# Mutating a nanobody against a dinitrogenase iron-molybdenum cofactor biosynthesis protein

The target is a dinitrogenase iron-molybdenum cofactor biosynthesis protein, with the sequence: MRIAVAVDGEIIAAHFGRCEKYLIYDIECSNIISKKVIPNPGHTPGFLPQFLHDMGVNCLIAGGMGIRAQELFSRRGIDVVLGANGPADRAVDNFIKGKLKPGVYENTCSRGEDHDCSHHPGEKKK

The starting nanobody, numbered sequentially rather than by an antibody scheme, is: QVQLQESGGGLVQAGGSLRLSCAKSGRTFNIFIMGWFRQAPGKEREFVAAIMWHLGSTNYADSVKGRFTILRDKGMNTAYLQMNSLEPEDTAVYYCAASRSLTFSESDFSFWGQGTQVTVSS

Here is the predicted structure of the unmutated complex.
Amino acid sequence: MRIAVAVDGEIIAAHFGRCEKYLIYDIECSNIISKKVIPNPGHTPGFLPQFLHDMGVNCLIAGGMGIRAQELFSRRGIDVVLGANGPADRAVDNFIKGKLKPGVYENTCSRGEDHDCSHHPGEKKK
Amino acid sequence: QVQLQESGGGLVQAGGSLRLSCAKSGRTFNIFIMGWFRQAPGKEREFVAAIMWHLGSTNYADSVKGRFTILRDKGMNTAYLQMNSLEPEDTAVYYCAASRSLTFSESDFSFWGQGTQVTVSS
């Protein structure tokens, strides 16, 4: 399978579409067999789901994503992990081991933001 | 909404085998774990088996290890429970379950099928 991680440097970016780059991990038999760097193409959010789909990405890991973008990823059959943070390599290793526990992510557009209702994970505590 | 449909239940004699199927449909997006639970009459629902959808790693209850195997076919959006060496104590309603969690935890399953009856006669 192929996992993309939205990153700034080696750290998971707060928003899937405003990151510096994507790290692309190829995984076979529960092992990372390839890691590649793909610069963020800098296109509109509607472009990114198709771009990653055409690369054969099965899952995207990011800090946040708006509801409209989540729908576009869903139409492309790309699963998304939201509320993730910290080093990308650790998140992918934890994903493989079934140990990845992303933070609570609440996607609200209460501020009327347009395309990607970006929110900080876990802003409301319980 | 994700929908889970079980099939393959029935009556079997002790020592026999059955294979249960669970097809997911509708909003199957972000289903990272599929599993099987069972509930015998007068008992609490208990965990049987789970599979990590993308990578295929598995977890089993101790009572079924070596006898039951969970499998999935990603192309068919289907999980399976192969049940071998069935015992009368395996008699229960078997439920397919799904989770959007990335970690295996018996408490994290949010979506459930209607259940299928398995009856093992002595």

All structures and binding changes here are computational predictions, not experimental observations.

## 1. F29K and T103E

The first variant puts charges into two binding loops of the starting nanobody, the initial parent sequence. In CDR1, Phe29 rests against the target's helical Ser74, while in CDR3, Thr103 lies along the target's loop residues Gly98, Lys99 and Lys101.

The predicted binding call for this pair is a large loss. The variant cannot be placed reliably on the target, so its contacts are unknown. A glutamate near two target lysines looks attractive on paper, but any benefit is not enough here. With both mutations made together, neither can be blamed individually.

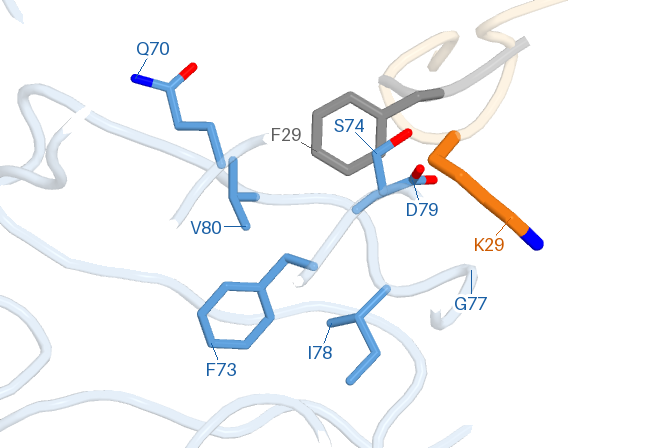
F29K is overlaid on the parent's pose near target Ser74, Asp79 and Val80, with the old side chain gray, the new one orange and target residues blue. Throughout, dashed lines are the polar contacts of just the one model drawn; the description keeps to bonds found in a majority of the models.

## 2. T103P

This variant changes only the binder's Thr103, the neighbor of target Gly98, Lys99 and Lys101, to proline.

The computed annotation for T103P is strongly affinity-reducing, and no dependable bound structure emerges. Proline restricts the backbone and removes both the amide hydrogen and the threonine hydroxyl. CDR3 may need the original backbone shape or hydrogen-bonding ability to follow the target loop.

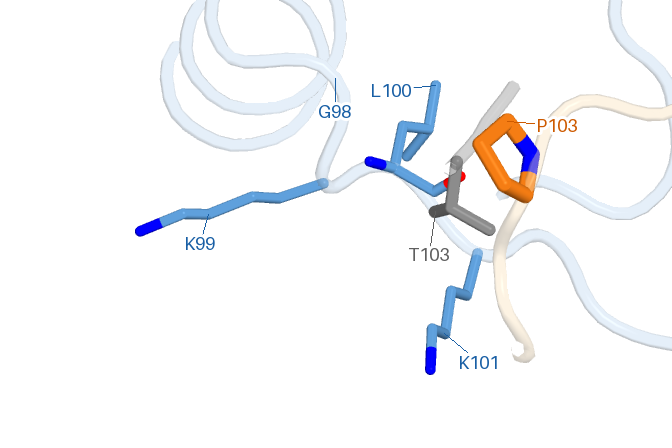
T103P is overlaid on the parent's pose beside target Gly98, Lys99, Leu100 and Lys101.

## 3. T103K

The binder's Thr103 now becomes lysine, placing a long, positively charged side chain where a short, neutral one meets target Gly98, Lys99 and Lys101.

For the binder in complex with the target, T103K is predicted to be an affinity-reducing change, though a milder one than proline. Its placement is again uncertain. Repulsion from the target's lysines is plausible, but charge cannot explain the proline result. The broader inference is that this position suits a compact, polar residue.

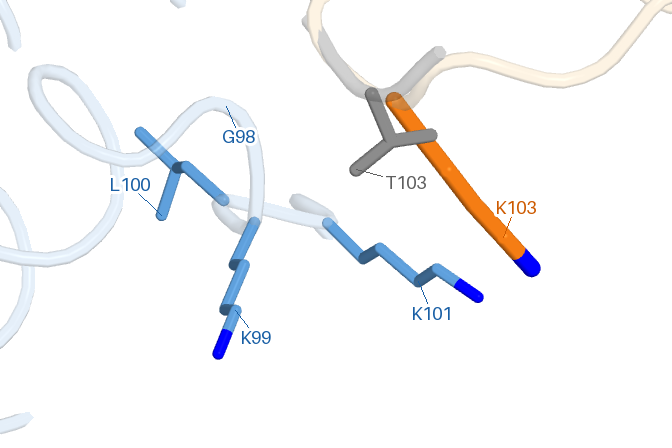
T103K is superimposed on the parent's pose near target Lys99 and Lys101.

## 4. F29L and L102I

Both mutations exchange one hydrophobic residue for another. The binder's Phe29 touches target Ser74, and its Leu102 sits against a nonpolar patch formed by target Val81, Phe95, Leu100 and Pro102.

The modelled binding call for the pair is a large loss, with no trustworthy pose to inspect. Leucine lacks phenylalanine's flat ring, and isoleucine branches closer to the backbone than leucine does. Either change of shape could matter, so conserving hydrophobicity alone appears insufficient.

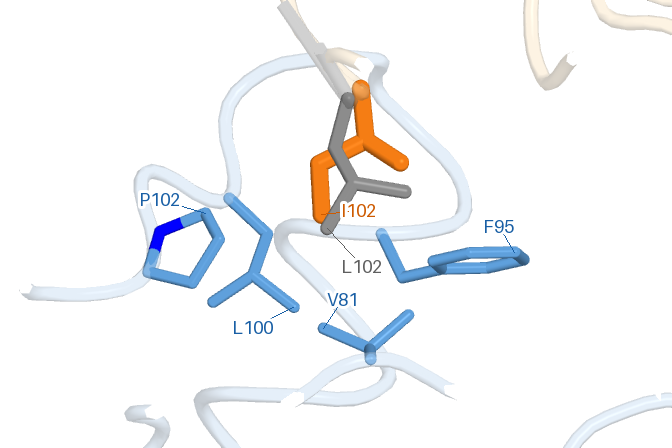
L102I is shown among target Val81, Phe95, Leu100 and Pro102.

## 5. F29M and L55K

Flexible methionine replaces the binder's Phe29 beside target Ser74. In CDR2, lysine replaces Leu55, which nestles against target Met1, Ile27, Phe95 and Ile96.

The predicted annotation for this variant is strongly affinity-reducing, and the model settles on no clear binding arrangement. Burying a lysine charge among four hydrophobic residues would probably be costly, although the missing ring at position 29 may also contribute.

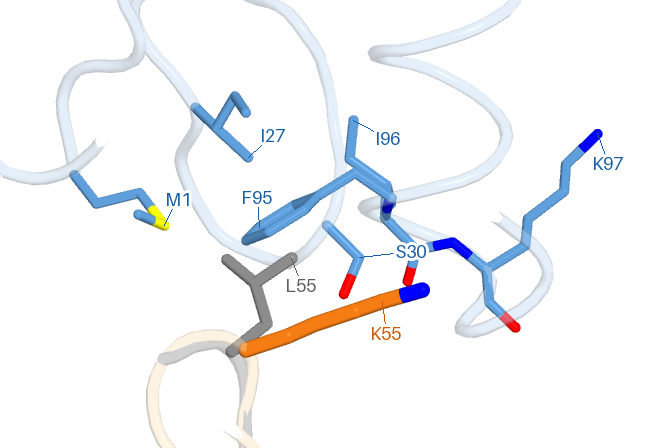
L55K is laid onto the parent's pose near target Met1, Ile27, Phe95 and Ile96.

## 6. F29N

The binder's Phe29 is now mutated alone, offering target Ser74 a small polar amide in place of an aromatic ring.

In the modelled complex, F29N is a strongly affinity-reducing change. No reliable contacts can be read, but this single mutation shows that position 29 matters to the prediction. Its broad nonpolar surface probably helps seat CDR1 against the target helix. The starting nanobody remains the parent sequence.

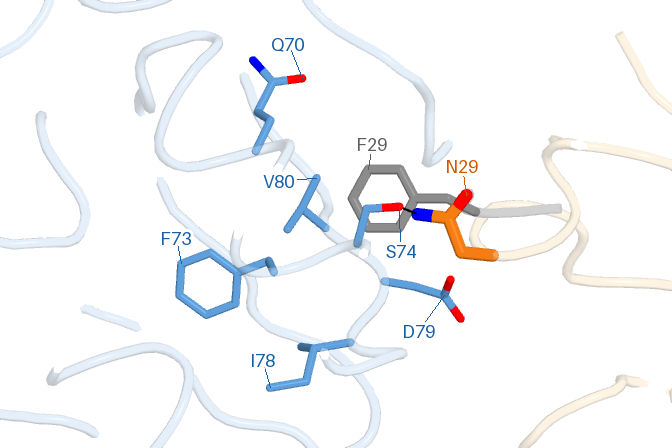
F29N is shown near target Phe73, Ser74, Asp79 and Val80.

## 7. L55V and S57T

Two CDR2 residues change. The binder's Leu55, which contacts target Met1, Ile27, Phe95 and Ile96, shortens to valine. Its Ser57, which has no consistent partner on the target, gains a methyl group to become threonine.

The predicted binding call for the pair is a large gain. Val55 keeps all of leucine's hydrophobic partners, while Thr57 forms hydrogen bonds to target Ser30 and the backbone of target Ile96. Both new residues branch at the beta carbon, which may steady the loop and orient the threonine hydroxyl. The new bonds are an appealing explanation, but the effects of the two mutations are not separated. Both are carried forward in the new parent sequence.

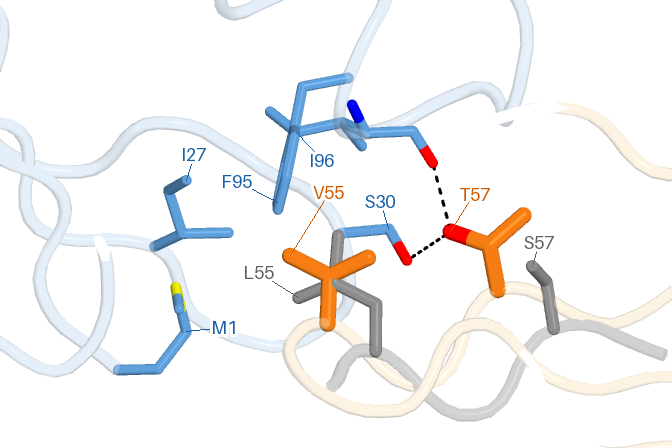
L55V and S57T are shown with target Met1, Ile27, Ser30, Phe95 and Ile96.

## 8. T57V and L102F

The binder's Thr57, hydrogen-bonded to target Ser30 and Ile96, becomes the similarly shaped but nonpolar valine. Its Leu102 grows to phenylalanine against target Val81, Phe95, Leu100 and Pro102.

The computed annotation for this pair is strongly affinity-reducing, and the bound position is unresolved. Valine has no hydroxyl for side-chain hydrogen bonding, and phenylalanine may crowd the patch around position 102. Either or both could account for the loss.

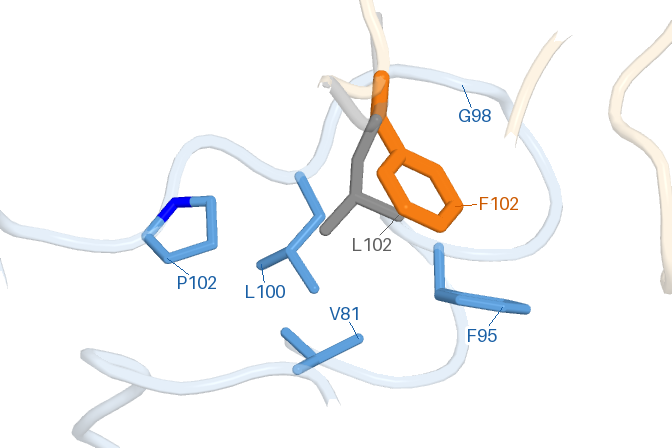
L102F is overlaid on the parent's pose among target Val81, Phe95, Leu100 and Pro102.

## 9. F29L

F29L returns on its own. In the current parent sequence, the binder's Phe29 reaches target Asp79 and Val80 as well as Ser74.

For the bound nanobody, F29L is expected to be an affinity-reducing change. Leu29 still meets Ser74 and Asp79 but no longer reaches Val80. Together with the asparagine result, this suggests that leucine only partly supplies the surface of the ring. Because the parent sequence has changed since variant 4, the result does not reveal what L102I contributes there.

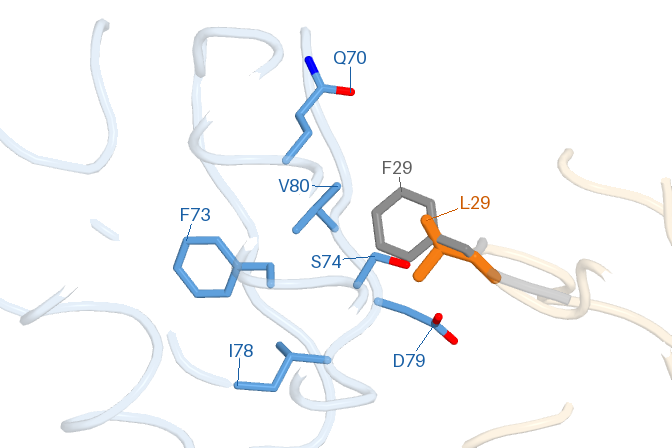
F29L is shown beside target Ser74, Asp79 and Val80.

## 10. L102T

The binder's Leu102 becomes the smaller, polar threonine at its site against target Val81, Phe95, Leu100 and Pro102.

The computed binding call for L102T is a gain. Thr102 keeps contact with Val81 and Phe95, gives up Pro102, and now hydrogen-bonds to the backbone of Leu100. Its CDR3 neighbors also engage: Thr103 bonds to the backbone of that same target leucine, and Phe104 both rests against target Gly98 and forms a backbone-to-backbone hydrogen bond with it. Packing is lost between binder Asn30 and target Val80, and between binder Thr103 and target Lys99.

Threonine seems to suit a site where nonpolar side chains border accessible backbone groups, since it offers both a methyl and a hydroxyl. Its smaller size may also let CDR3 settle along the target loop. L102T joins L55V and S57T in the parent sequence.

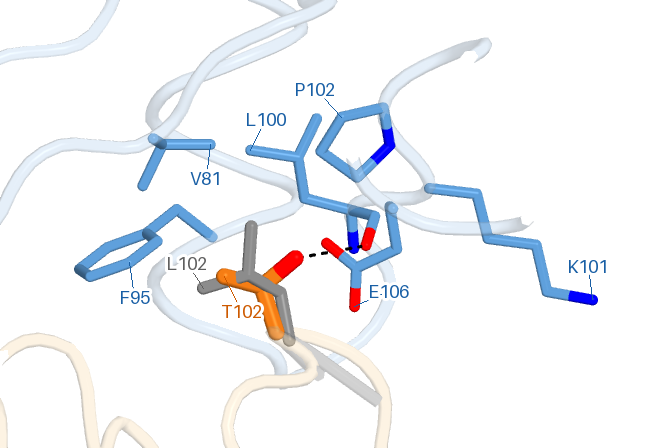
L102T is shown with the previous binder laid onto the new pose, near target Val81, Phe95, Leu100 and Pro102.

## 11. V55T and S101Y

The binder's Val55 trades a methyl for a hydroxyl amid target Met1, Ile27, Phe95 and Ile96. In CDR3, Ser101, which makes no persistent target contact, becomes tyrosine.

In the predicted complex, this pair is an affinity-reducing change. Thr55 retains Phe95 and Ile96 but loses Met1 and Ile27, while Tyr101 finds no stable partner. The binder's Thr103 loses its hydrogen bond to target Leu100 and touches target Lys99 again, and binder Phe29 and Asn30 gain contact with target Val80. A hydroxyl probably fits the hydrophobic site at position 55 poorly, but the tyrosine could also disturb CDR3 indirectly.

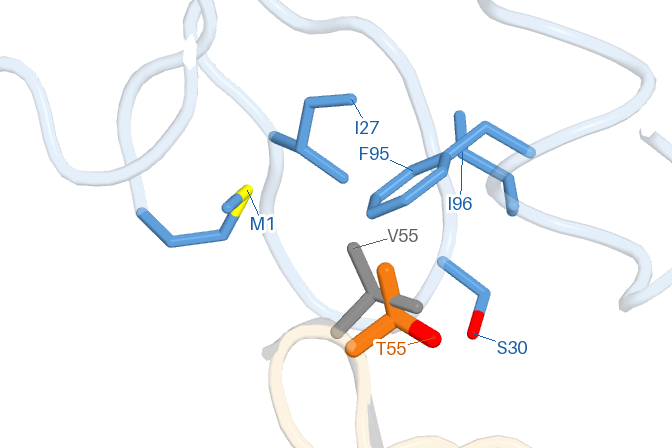
V55T is shown among target Met1, Ile27, Phe95 and Ile96.

## 12. F104V

The binder's Phe104 lies against target Lys97 and Gly98 and shares a backbone hydrogen bond with Gly98. This mutation replaces its ring with a short, branched side chain.

The modelled annotation for F104V is strongly affinity-reducing. The backbone bond survives, but packing against both target residues disappears. That bond alone therefore seems insufficient, and the fit of the ring over the end of the target helix probably matters.

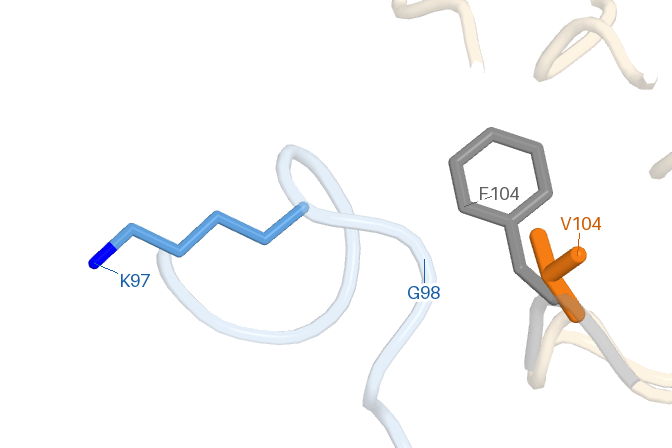
F104V is shown beside target Lys97 and Gly98.

## 13. F104Y

Here the binder's Phe104 keeps the ring that covers target Lys97 and Gly98, and acquires a hydroxyl at its tip.

For the binder on this target, F104Y is computed to be an affinity-reducing change, less severe than valine. Tyr104 likewise keeps the backbone bond to Gly98 and loses the packing. Aromatic character is apparently not enough: the hydroxyl may favor a different ring position because it needs extra room or access to water.

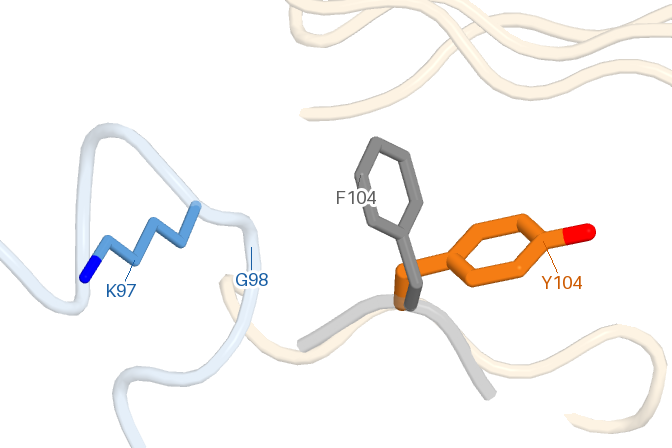
F104Y is shown next to target Lys97 and Gly98.

## 14. N30R and F32Y

Both mutations enlarge CDR1 residues. The binder's Asn30 hydrogen-bonds through its backbone to target Asp79 and also bonds to the backbone of target Val80. Its Phe32 contacts target Asp79, Val81 and Phe95.

The predicted binding call for the pair is a large loss. Yet Arg30 preserves the hydrogen bonds and adds packing against Val80, while Tyr32 keeps the ring's partners and bonds to the Val80 backbone. The nanobody shifts on the target, and its Phe29 picks up target Gln70, Asp79 and Val80. These contacts do not explain the loss, which is a useful warning against judging a design by added contacts alone.

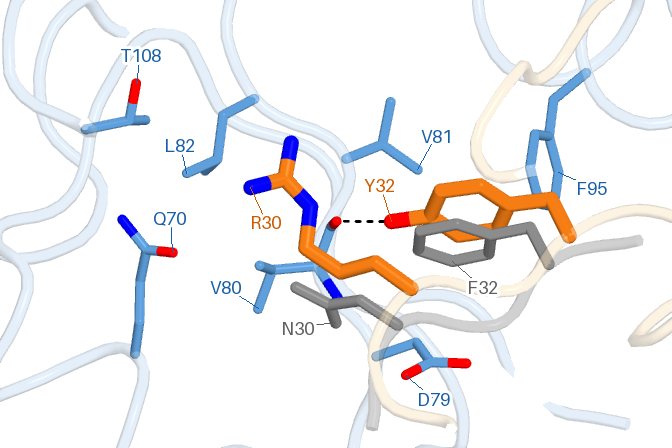
N30R and F32Y are shown with target Asp79, Val80, Val81 and Phe95.

## 15. H54W

In CDR2, His54 touches target Met1, Asn58, Asp79 and Phe95 and hydrogen-bonds to Asp79. Tryptophan offers a larger ring system that also carries an NH donor.

The predicted annotation for H54W is roughly affinity-neutral. Trp54 keeps the hydrogen bond and all the packing except that with Phe95. Elsewhere, binder Phe29 gains target Asp79 and Val80, and binder Asn30 also packs against Val80. The site seems to tolerate a larger ring that preserves the bond to Asp79, without rewarding the extra bulk. The parent sequence keeps histidine.

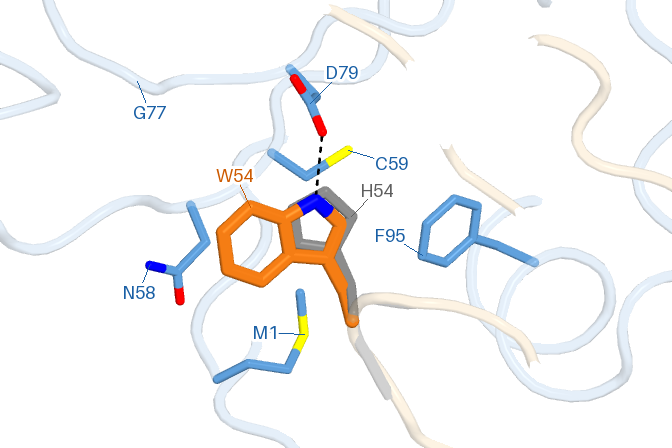
H54W is shown near target Met1, Asn58, Asp79 and Phe95.

## The final design and what the target wants

The best design carries L55V, S57T and L102T. Its interface is modelled with confidence, and it is predicted to bind far better than the starting nanobody.

Its sequence is: QVQLQESGGGLVQAGGSLRLSCAKSGRTFNIFIMGWFRQAPGKEREFVAAIMWHVGTTNYADSVKGRFTILRDKGMNTAYLQMNSLEPEDTAVYYCAASRSTTFSESDFSFWGQGTQVTVSS

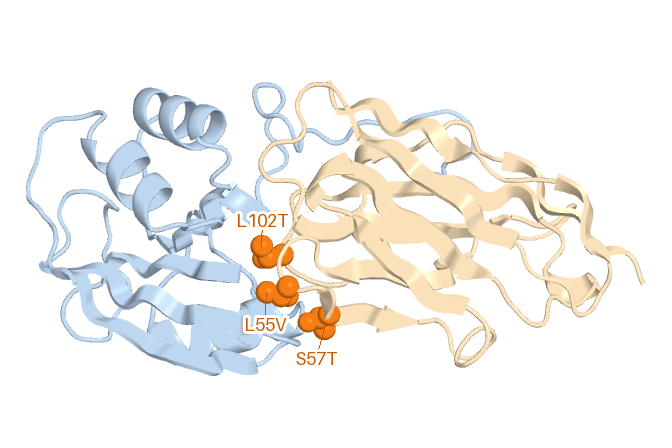
The whole final complex is shown with the target pale blue, the binder pale orange and the side chains that differ from the start as orange spheres.

The predictions favor a binder that covers the hydrophobic surface around target Phe95 and hydrogen-bonds to the nearby backbone. Binder Phe32, Met52, His54, Val55 and Thr102 all contact that phenylalanine. In CDR2, the favored combination is a compact nonpolar residue at 55 with a threonine at 57 that reaches target Ser30 and Ile96. Position 54 accepts either histidine or tryptophan, each able to donate a hydrogen bond to target Asp79.

In CDR3, the predictions favor small, hydroxyl-bearing threonines at 102 and 103, both bonded to the backbone of target Leu100. Phenylalanine is preferred at binder position 104, against target Lys97 and Gly98, and at position 29 in CDR1, against target Ser74. The binder's Asn30 and Phe32 hold CDR1 along the target strand from Asp79 to Val81.

The predictions argue against shrinking the rings at 29 or 104, adding a hydroxyl at 104, or putting proline or lysine at 103. Polar or charged residues at 55, valine at 57, a bulky ring at 102, and larger residues at 30 and 32 also look unfavorable, although that evidence comes only from paired mutations.